The target is a glutaredoxin family protein from Ornithinimicrobium.

Target sequence: MTKPGHDAGSGVGEMLPELDARGRSLRISVLTRPGCHLCVRAVSAVADVCDSLGDVGYAEVDIDEVAERDQQVRARYGEWVPVTFVDGTMHDYFTVDPERLREALTST

Starting nanobody, numbered sequentially along the chain: EVQLVESGGGLVQPGGSLRLSCAASGYTPNIYVMGWYRQAPGKGREFVAAITIRGSAKYADSVKGRFTISRDNSKNTVYLQMNSLRAEDTAVYYCAAVDEFSPDGAYWGQGTQVTVSS

Backbone model:
Amino acid sequence: MTKPGHDAGSGVGEMLPELDARGRSLRISVLTRPGCHLCVRAVSAVADVCDSLGDVGYAEVDIDEVAERDQQVRARYGEWVPVTFVDGTMHDYFTVDPERLREALTST
Amino acid sequence: EVQLVESGGGLVQPGGSLRLSCAASGYTPNIYVMGWYRQAPGKGREFVAAITIRGSAKYADSVKGRFTISRDNSKNTVYLQMNSLRAEDTAVYYCAAVDEFSPDGAYWGQGTQVTVSS
């Protein structure tokens, strides 16, 4: 486990580093599946927000890779991908509103 | 193209109830997920509840235990029963039909106003 505060039932938090590849604080994770247009769209929205902030990073996490270690993740989230988490807390299902995401990242 | 029409919004006192409906029409193949989002003035749009064609449902934490989503697949219609309403539930409620091929990842209704005030 690399970051406290992630949703333990998802298995996602145990696999994530504290920083993304660019050294930004990895505060956002998006649970996705290959071939998912909604997932591409959600990740694109997250990436745009992160680029505008400059100091916040994200990770895209394949649900099937997580499910190899935590089978409950597919049962809990499999019909609901993409799932966006901010600081280990579920933020949104399916779509991402950039204004709401920025608010979550900049509010106390 | 899918068209979504919401109804059932209105003014209600705190503790009251409303039932929202949303019917999908137009080109409506089997819509896998339908749901509700809401937007209060000056805030971003937030998830409220959604239900799959198989009847599996998820809710935002702020509405669990008070709101119930259901659907009638033969009518492509989703319902949101809202009980124990609070002032913080005041918002425009938008119906959504999740569709990976739409430009925005979903089709959206025009919204129905819910106002909780004494």
């Amino acid at each position: 486990m690399t970051k406290p505060g992630h949703d333990a039932g998802s298995g996602v938090g145990e696999m994530l580093p504290e920083l993304d590849a660019r050294g930004r604080s990895l505060r956002i994770s998006v649970l996705t599946r290959p071939g998912c247009h909604l997932c591409v769209r959600a990740v694109s929205a997250v990436a745009d927000v992160c680029d505008s902030l400059g100091d916040v990073g994200y990770a895209e996490v394949d649900i099937d890779e997580v499910a190899e270690r935590d089978q409950q993740v597919r049962a809990r989230y499999g019909e609901w991908v993409p799932v966006t988490f901010v600081d280990g807390t579920m933020h949104d299902y399916f779509t991402v509103d950039p204004e709401r995401l920025r608010e979550a990242l900049t509010s106390t | 193209e899918v068209q979504l029409v919401e109804s059932g919004g209105g003014l209600v006192q705190p503790g009251g109830s409303l039932r929202l409906s949303c019917a999908a029409s137009g080109y409506t193949p089997n819509i896998y997920v339908m749901g509700w989002y809401r937007q209060a003035p000056g805030k971003g749009r937030e998830f409220v509840a959604a239900i799959t064609i198989r009847g599996s449902a998820k809710y935002a934490d702020s509405v669990k235990g008070r709101f119930t989503i259901s659907r009638d697949n033969s009518k492509n219609t989703v319902y949101l029963q809202m009980n124990s309403l609070r002032a913080e539930d005041t918002a425009v409620y938008y119906c959504a039909a999740v569709d990976e091929f739409s430009p925005d990842g979903a089709y959206w209704g025009q919204g129905t106003q819910v106002t909780v005030s004494s």

All structures here are modeled, and every effect on binding is a prediction rather than a measurement.

The first variant combines the binder mutations Ile53Arg, Val98Arg and Asp104Tyr, and predicted affinity falls sharply. In the starting nanobody, Val98 in CDR3 rests against target Leu38 and Phe94, Asp104 in the same loop grazes target Arg41 and Thr95, and Ile53 in CDR2 makes no lasting contact. The variant cannot be placed reliably on the target, so contacts do not identify the cause. The starting design remains the parent sequence.

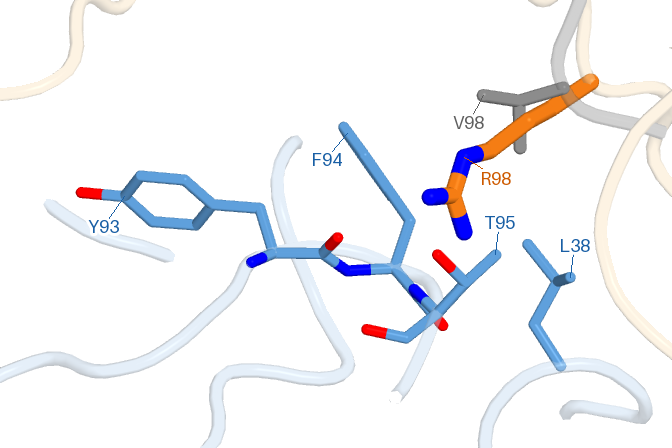
Val98Arg is superimposed on the parent's pose near target Leu38, Tyr93, Phe94 and Thr95, with the old side chain gray, the new one orange and target residues blue. Each close-up shows one of several predicted models, with close polar atoms joined by dashes; the text counts only contacts that most of the models share.

With Val98Arg alone, predicted affinity rises sharply. Arginine gives up valine's contact with target Leu38, but lies against target Tyr93 and Phe94 and hydrogen-bonds to target Thr95. Its long aliphatic stem and polar tip plausibly suit this mix of aromatic and polar groups. The binder also shifts: in CDR1, Tyr32 reaches target Phe94 and Val33 reaches target Trp80 and Tyr93, while in the framework, Glu46 loses its salt bridge to target Arg100 and Tyr37 its hydrogen bond to the target Tyr93 backbone. This variant becomes the parent sequence, and the previous loss appears to involve Ile53Arg, Asp104Tyr or both.

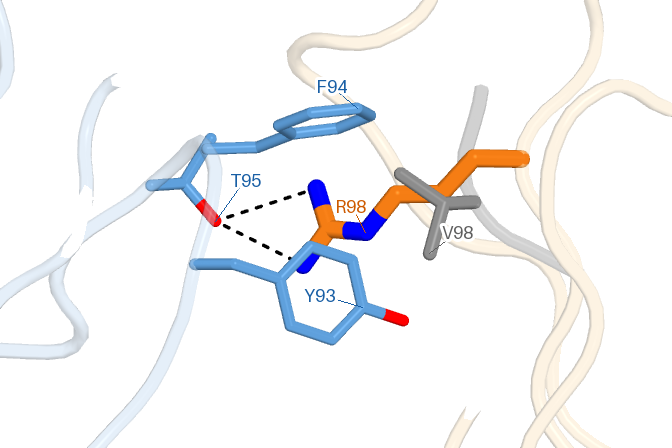
Val98Arg is shown with target Tyr93, Phe94 and Thr95, the earlier binder overlaid on the new pose.

Adding Tyr32Gly, Thr52Ala and Arg54Tyr makes predicted affinity fall steeply. Glycine removes the ring that met target Phe94. In CDR2, alanine only brushes target Glu79 and Trp80, a pair of helix residues against which Thr52 sat, and tyrosine cannot replace the salt bridge from Arg54 to target Glu79. The binder shifts, and its Tyr37 leaves target Asp92. Any of these losses could contribute, and the mutations are not kept.

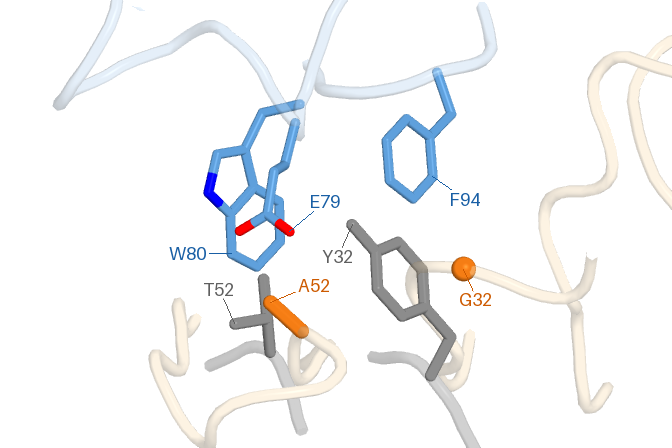
Thr52Ala and Tyr32Gly appear beside target Glu79, Trp80 and Phe94.

A variant carrying Tyr32Lys, Thr52Lys and Arg98Tyr shows a large fall in predicted affinity. It replaces the binder's ring beside target Phe94, its compact side chain against target Glu79 and Trp80, and the arginine bonded to target Thr95. No dependable model of the complex emerges, so the roles of the new residues are unknown. The parent sequence stands.

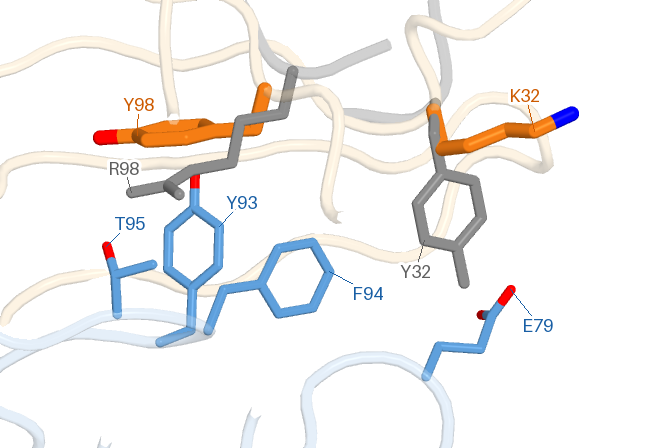
Arg98Tyr and Tyr32Lys are overlaid on the parent's pose with target Glu79, Tyr93, Phe94 and Thr95.

For Phe101Ser in CDR3, predicted affinity falls sharply. Although Phe101 touched target His37 in the starting design, it has no persistent contact in the parent sequence, and neither does serine. Elsewhere, binder Tyr32 loses target Phe94 and binder Pro103 loses target Leu38. The phenylalanine may therefore act indirectly by supporting the shape of the binding loops, and it is retained.

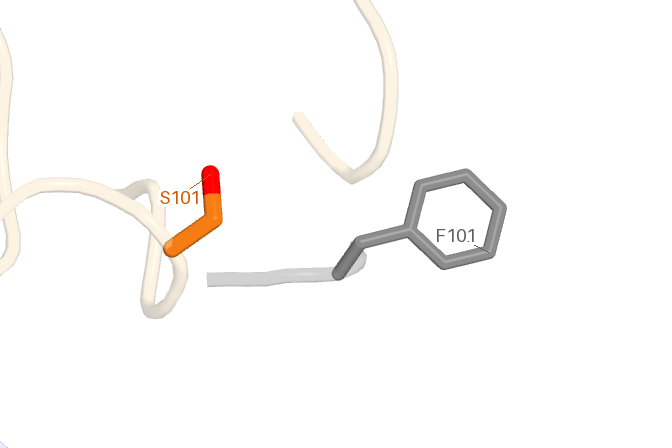
Phe101Ser is shown with the earlier binder overlaid on the new pose and no target residue near enough to draw.

When Arg54Tyr is made alone, predicted affinity falls by a wide margin. The salt bridge to target Glu79 gives way to a glancing contact, and the binder also loses the Gly44 backbone hydrogen bond to target Glu103 and the Pro103 contact with target Leu38. A neutral ring seems a poor substitute for a positive charge beside this carboxylate. Arg54 stays.

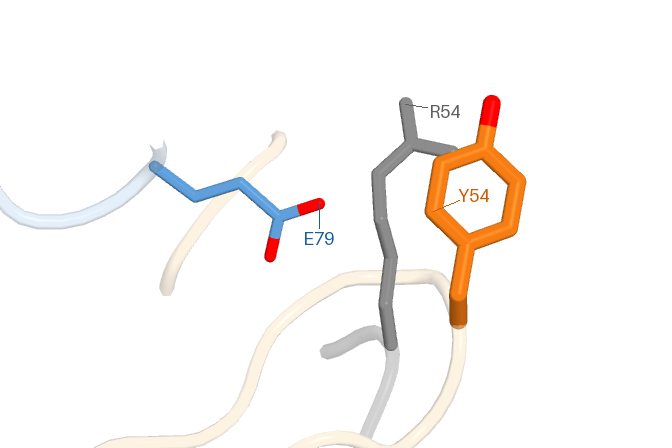
Arg54Tyr is drawn next to target Glu79.

Ala50Pro in CDR2 brings a steep fall in predicted affinity. Both residues lie against target Trp80 and Tyr93, so the local contacts do not explain it. In the framework, Phe47 gains target His91, but Tyr37, Gly44 and Asp61 lose their contacts with target Arg100, Glu103 and Thr89, respectively. Proline restricts the backbone and lacks an amide hydrogen, which may disturb how this face of the nanobody sits. The parent sequence keeps alanine.

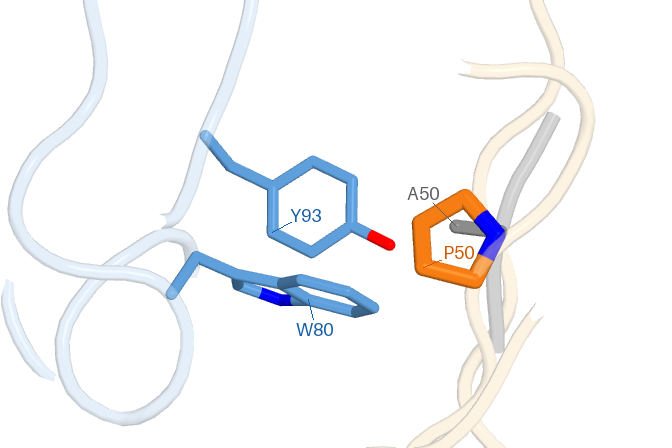
Ala50Pro is shown with target Trp80 and Tyr93.

With Thr52Leu, Ser56Ala and Arg98Ser together, predicted affinity falls greatly. In the parent sequence, Thr52 and Ser56 in CDR2 both touch target Trp80, and Ser56 also hydrogen-bonds to it. The mutations remove both hydroxyls and greatly shorten the side chain that spanned target Tyr93 to Thr95. The variant's binding geometry is unresolved and the effects cannot be separated, and none of the mutations is carried forward.

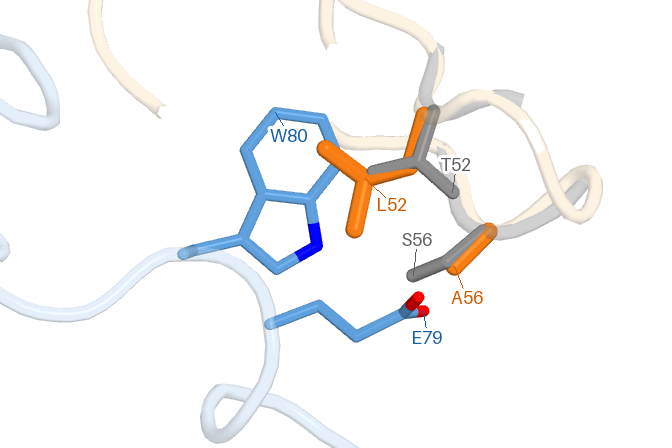
Thr52Leu and Ser56Ala are superimposed on the parent's pose beside target Glu79 and Trp80.

The next variant contains Tyr32Leu, Arg98His and Asp104Asn, and its predicted affinity falls sharply. Leucine still meets target Phe94, and histidine still lies on target Tyr93 and Phe94. However, the hydrogen bond to target Thr95 disappears, as does the salt bridge that binder Asp104 makes with target Arg41 in the parent sequence. Framework contacts with target Thr89 and Met90 are also lost. Packing alone may be insufficient here, although no single mutation is isolated. The variant is set aside.

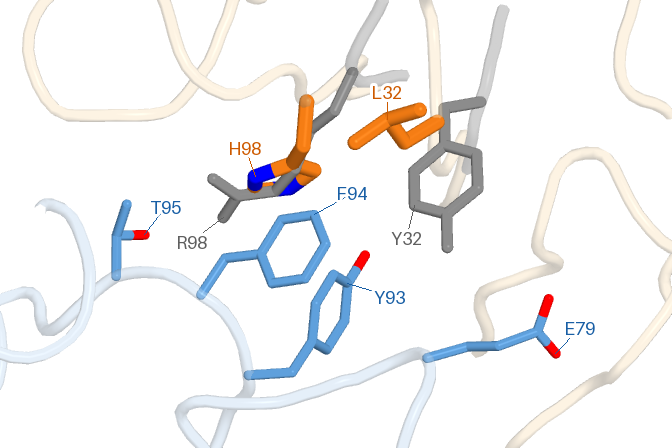
Arg98His and Tyr32Leu appear with target Glu79, Tyr93, Phe94 and Thr95.

Combining Arg54Tyr, Arg98Leu and Phe101Leu produces a large fall in predicted affinity. The binder gives up the arginines that engaged target Glu79 and Thr95, and no credible bound arrangement is found. Arg54Tyr was already unfavorable alone, so this result says little about either leucine. The parent sequence is unchanged.

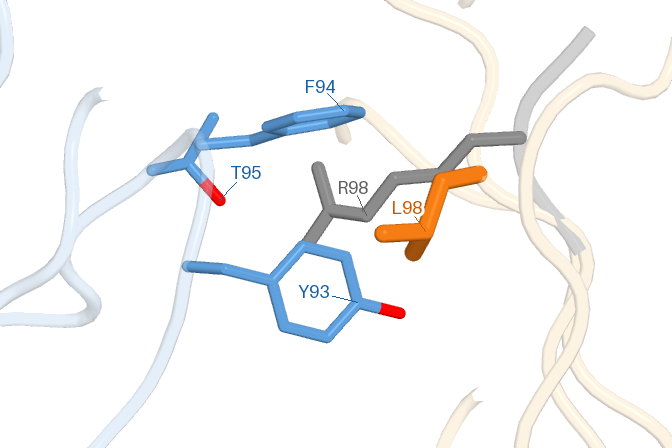
Arg98Leu is overlaid on the parent's pose near target Tyr93, Phe94 and Thr95.

For Thr52Tyr, Arg98Lys and Asp104Asn, predicted affinity falls steeply. Lysine preserves the charge at binder position 98 but lacks arginine's flat guanidinium group, tyrosine adds bulk beside target Glu79 and Trp80, and asparagine removes the charge facing target Arg41. Each is a possible cause, but the modeled complex is too uncertain to distinguish them. All are discarded.

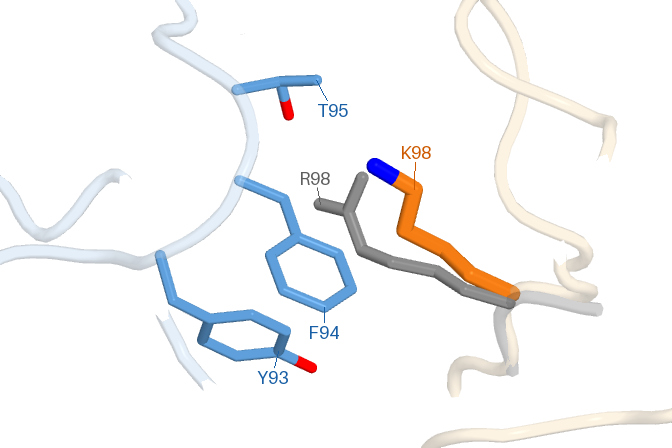
Arg98Lys is placed on the parent's pose with target Tyr93, Phe94 and Thr95.

The single mutation Thr52His makes predicted affinity fall sharply. Threonine fits against target Glu79 and Trp80, whereas the histidine variant has no reliable placement. One interpretation is that the site has little room for a ring. That is consistent with the combined variants bearing lysine, leucine or tyrosine here, while the fading contacts of alanine suggest that a side chain can also be too small. Thr52 is kept.

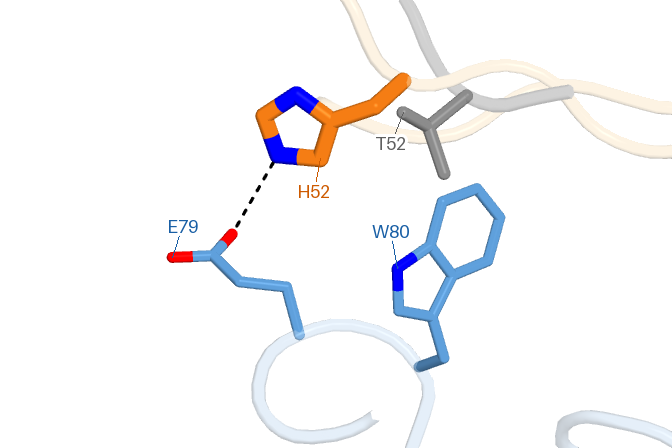
Thr52His is drawn beside target Glu79 and Trp80.

With Val33Leu, Thr52Lys and Arg98Ser, predicted affinity falls far below that of the parent sequence. Binder Val33 nestles among target Trp80, Tyr93 and Phe94, so enlarging both it and Thr52 could crowd this aromatic surface, while serine lacks the reach of Arg98. Without a trustworthy model of the variant's contacts, these remain conjectures. The variant is dropped.

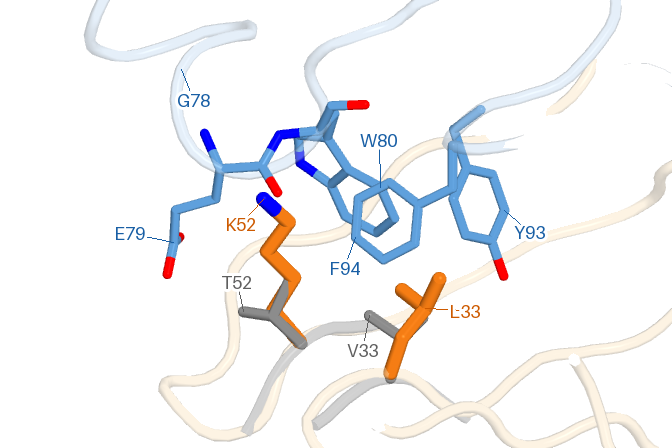
Val33Leu and Thr52Lys are superimposed on the parent's pose near target Glu79, Trp80, Tyr93 and Phe94.

A variant combining Asn30Ser, Ser102Asn and Asp104Glu shows a rise in predicted affinity. Binder positions 30 in CDR1 and 102 in CDR3 make no sustained contact before or after mutation. Glu104 keeps the salt bridge to target Arg41 and, being longer by a methylene group, also lies against target Leu38 and Arg41. Binder Thr52 gains a hydrogen bond to target Glu79. The longer acid is a plausible explanation, but it is not tested alone. All three mutations enter the parent sequence.

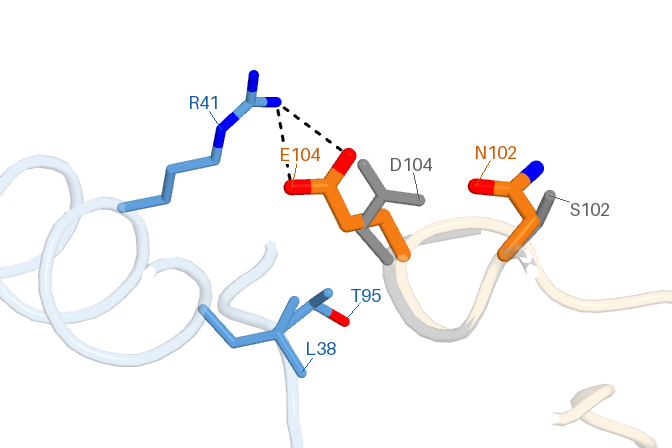
Asp104Glu and Ser102Asn are shown with target Leu38, Arg41 and Thr95.

When Tyr32Phe, Ala50Asp and Glu104Thr are introduced, predicted affinity falls sharply. Phenylalanine lacks the hydroxyl of Tyr32, a residue that now hydrogen-bonds to target Glu79. Aspartate puts a charge where alanine met target Trp80 and Tyr93, and threonine cannot form a salt bridge with target Arg41. Any of these could matter, but the variant yields no convincing complex, and the parent sequence is retained.

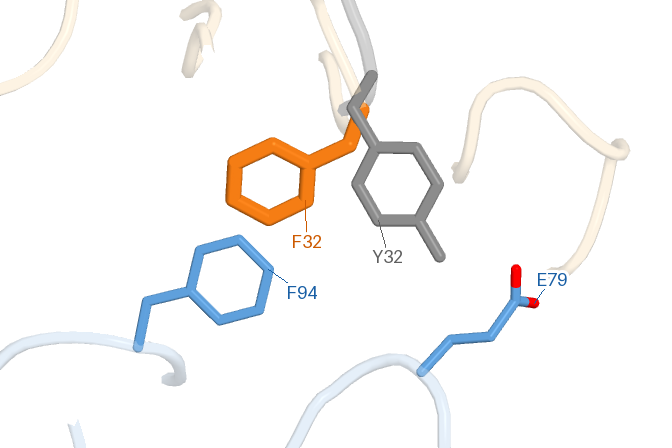
Tyr32Phe is overlaid on the parent's pose beside target Glu79 and Phe94.

With Pro103Asp in CDR3, predicted affinity falls. Proline's nonpolar contacts with target Leu38 and Phe94 are exchanged for a salt bridge and a backbone hydrogen bond to target Arg41, and binder Arg98 gains interactions with target Asp92 and Tyr93. However, binder Glu104 loses its own salt bridge to target Arg41 and its contact with target Leu38, and binder Ser56 no longer presses against target Trp80. The neighboring acids may compete for the same arginine, leaving the lost packing uncompensated. Pro103 stays.

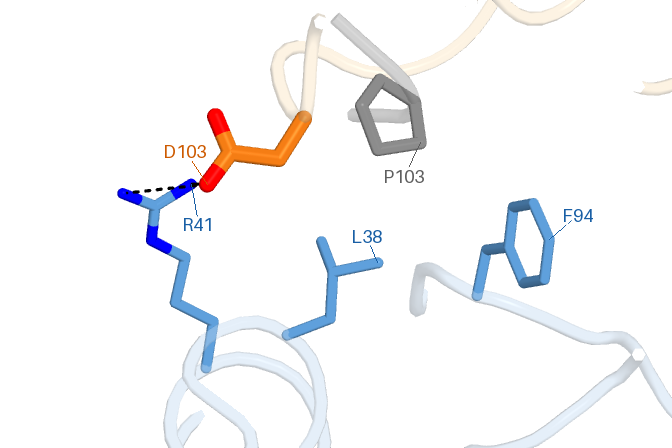
Pro103Asp appears with target Leu38, Arg41 and Phe94.

The best design overall carries Asn30Ser, Val98Arg, Ser102Asn and Asp104Glu. Its predicted affinity is far above that of the starting nanobody, and its interface is modeled with moderate confidence.

Final sequence: EVQLVESGGGLVQPGGSLRLSCAASGYTPSIYVMGWYRQAPGKGREFVAAITIRGSAKYADSVKGRFTISRDNSKNTVYLQMNSLRAEDTAVYYCAARDEFNPEGAYWGQGTQVTVSS

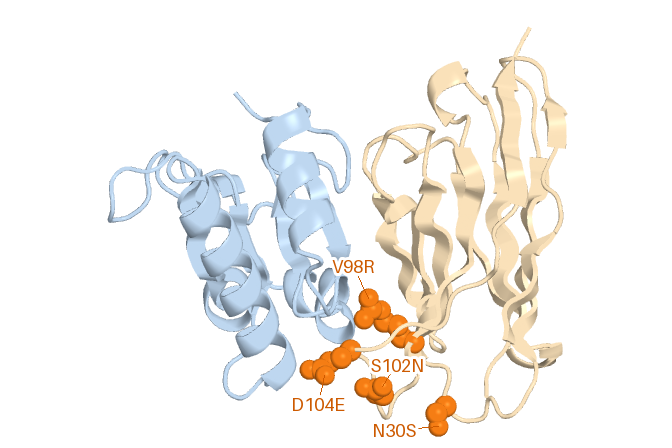
The whole final complex shows the target in pale blue and the binder in pale orange, with side chains that differ from the start as orange spheres.

The predictions favor a binder that covers the aromatic surface of target Trp80, Tyr93 and Phe94 and pairs with the charges around it. In the binder, Tyr32, Val33, Phe47, Ala50 and Pro103 provide largely nonpolar cover, and arginine at position 98, the best-supported single improvement, combines packing with a hydrogen bond to target Thr95. Facing target Glu79 and Trp80, the preferred binder has a positive Arg54 and small hydroxyl-bearing side chains at 52 and 56, although Ser56 is never varied alone. Facing target Arg41, it has an acid at 104, probably best as glutamate. Binder Lys58 and the framework extend the interface, including Tyr37 against target Asp92 and Arg100.

The predictions disfavor histidine and probably other bulky residues at binder position 52, proline at 50, tyrosine in place of Arg54, and an additional acid in place of Pro103. They also favor keeping Phe101, which shows that a side chain with no lasting target contact is not necessarily free to change.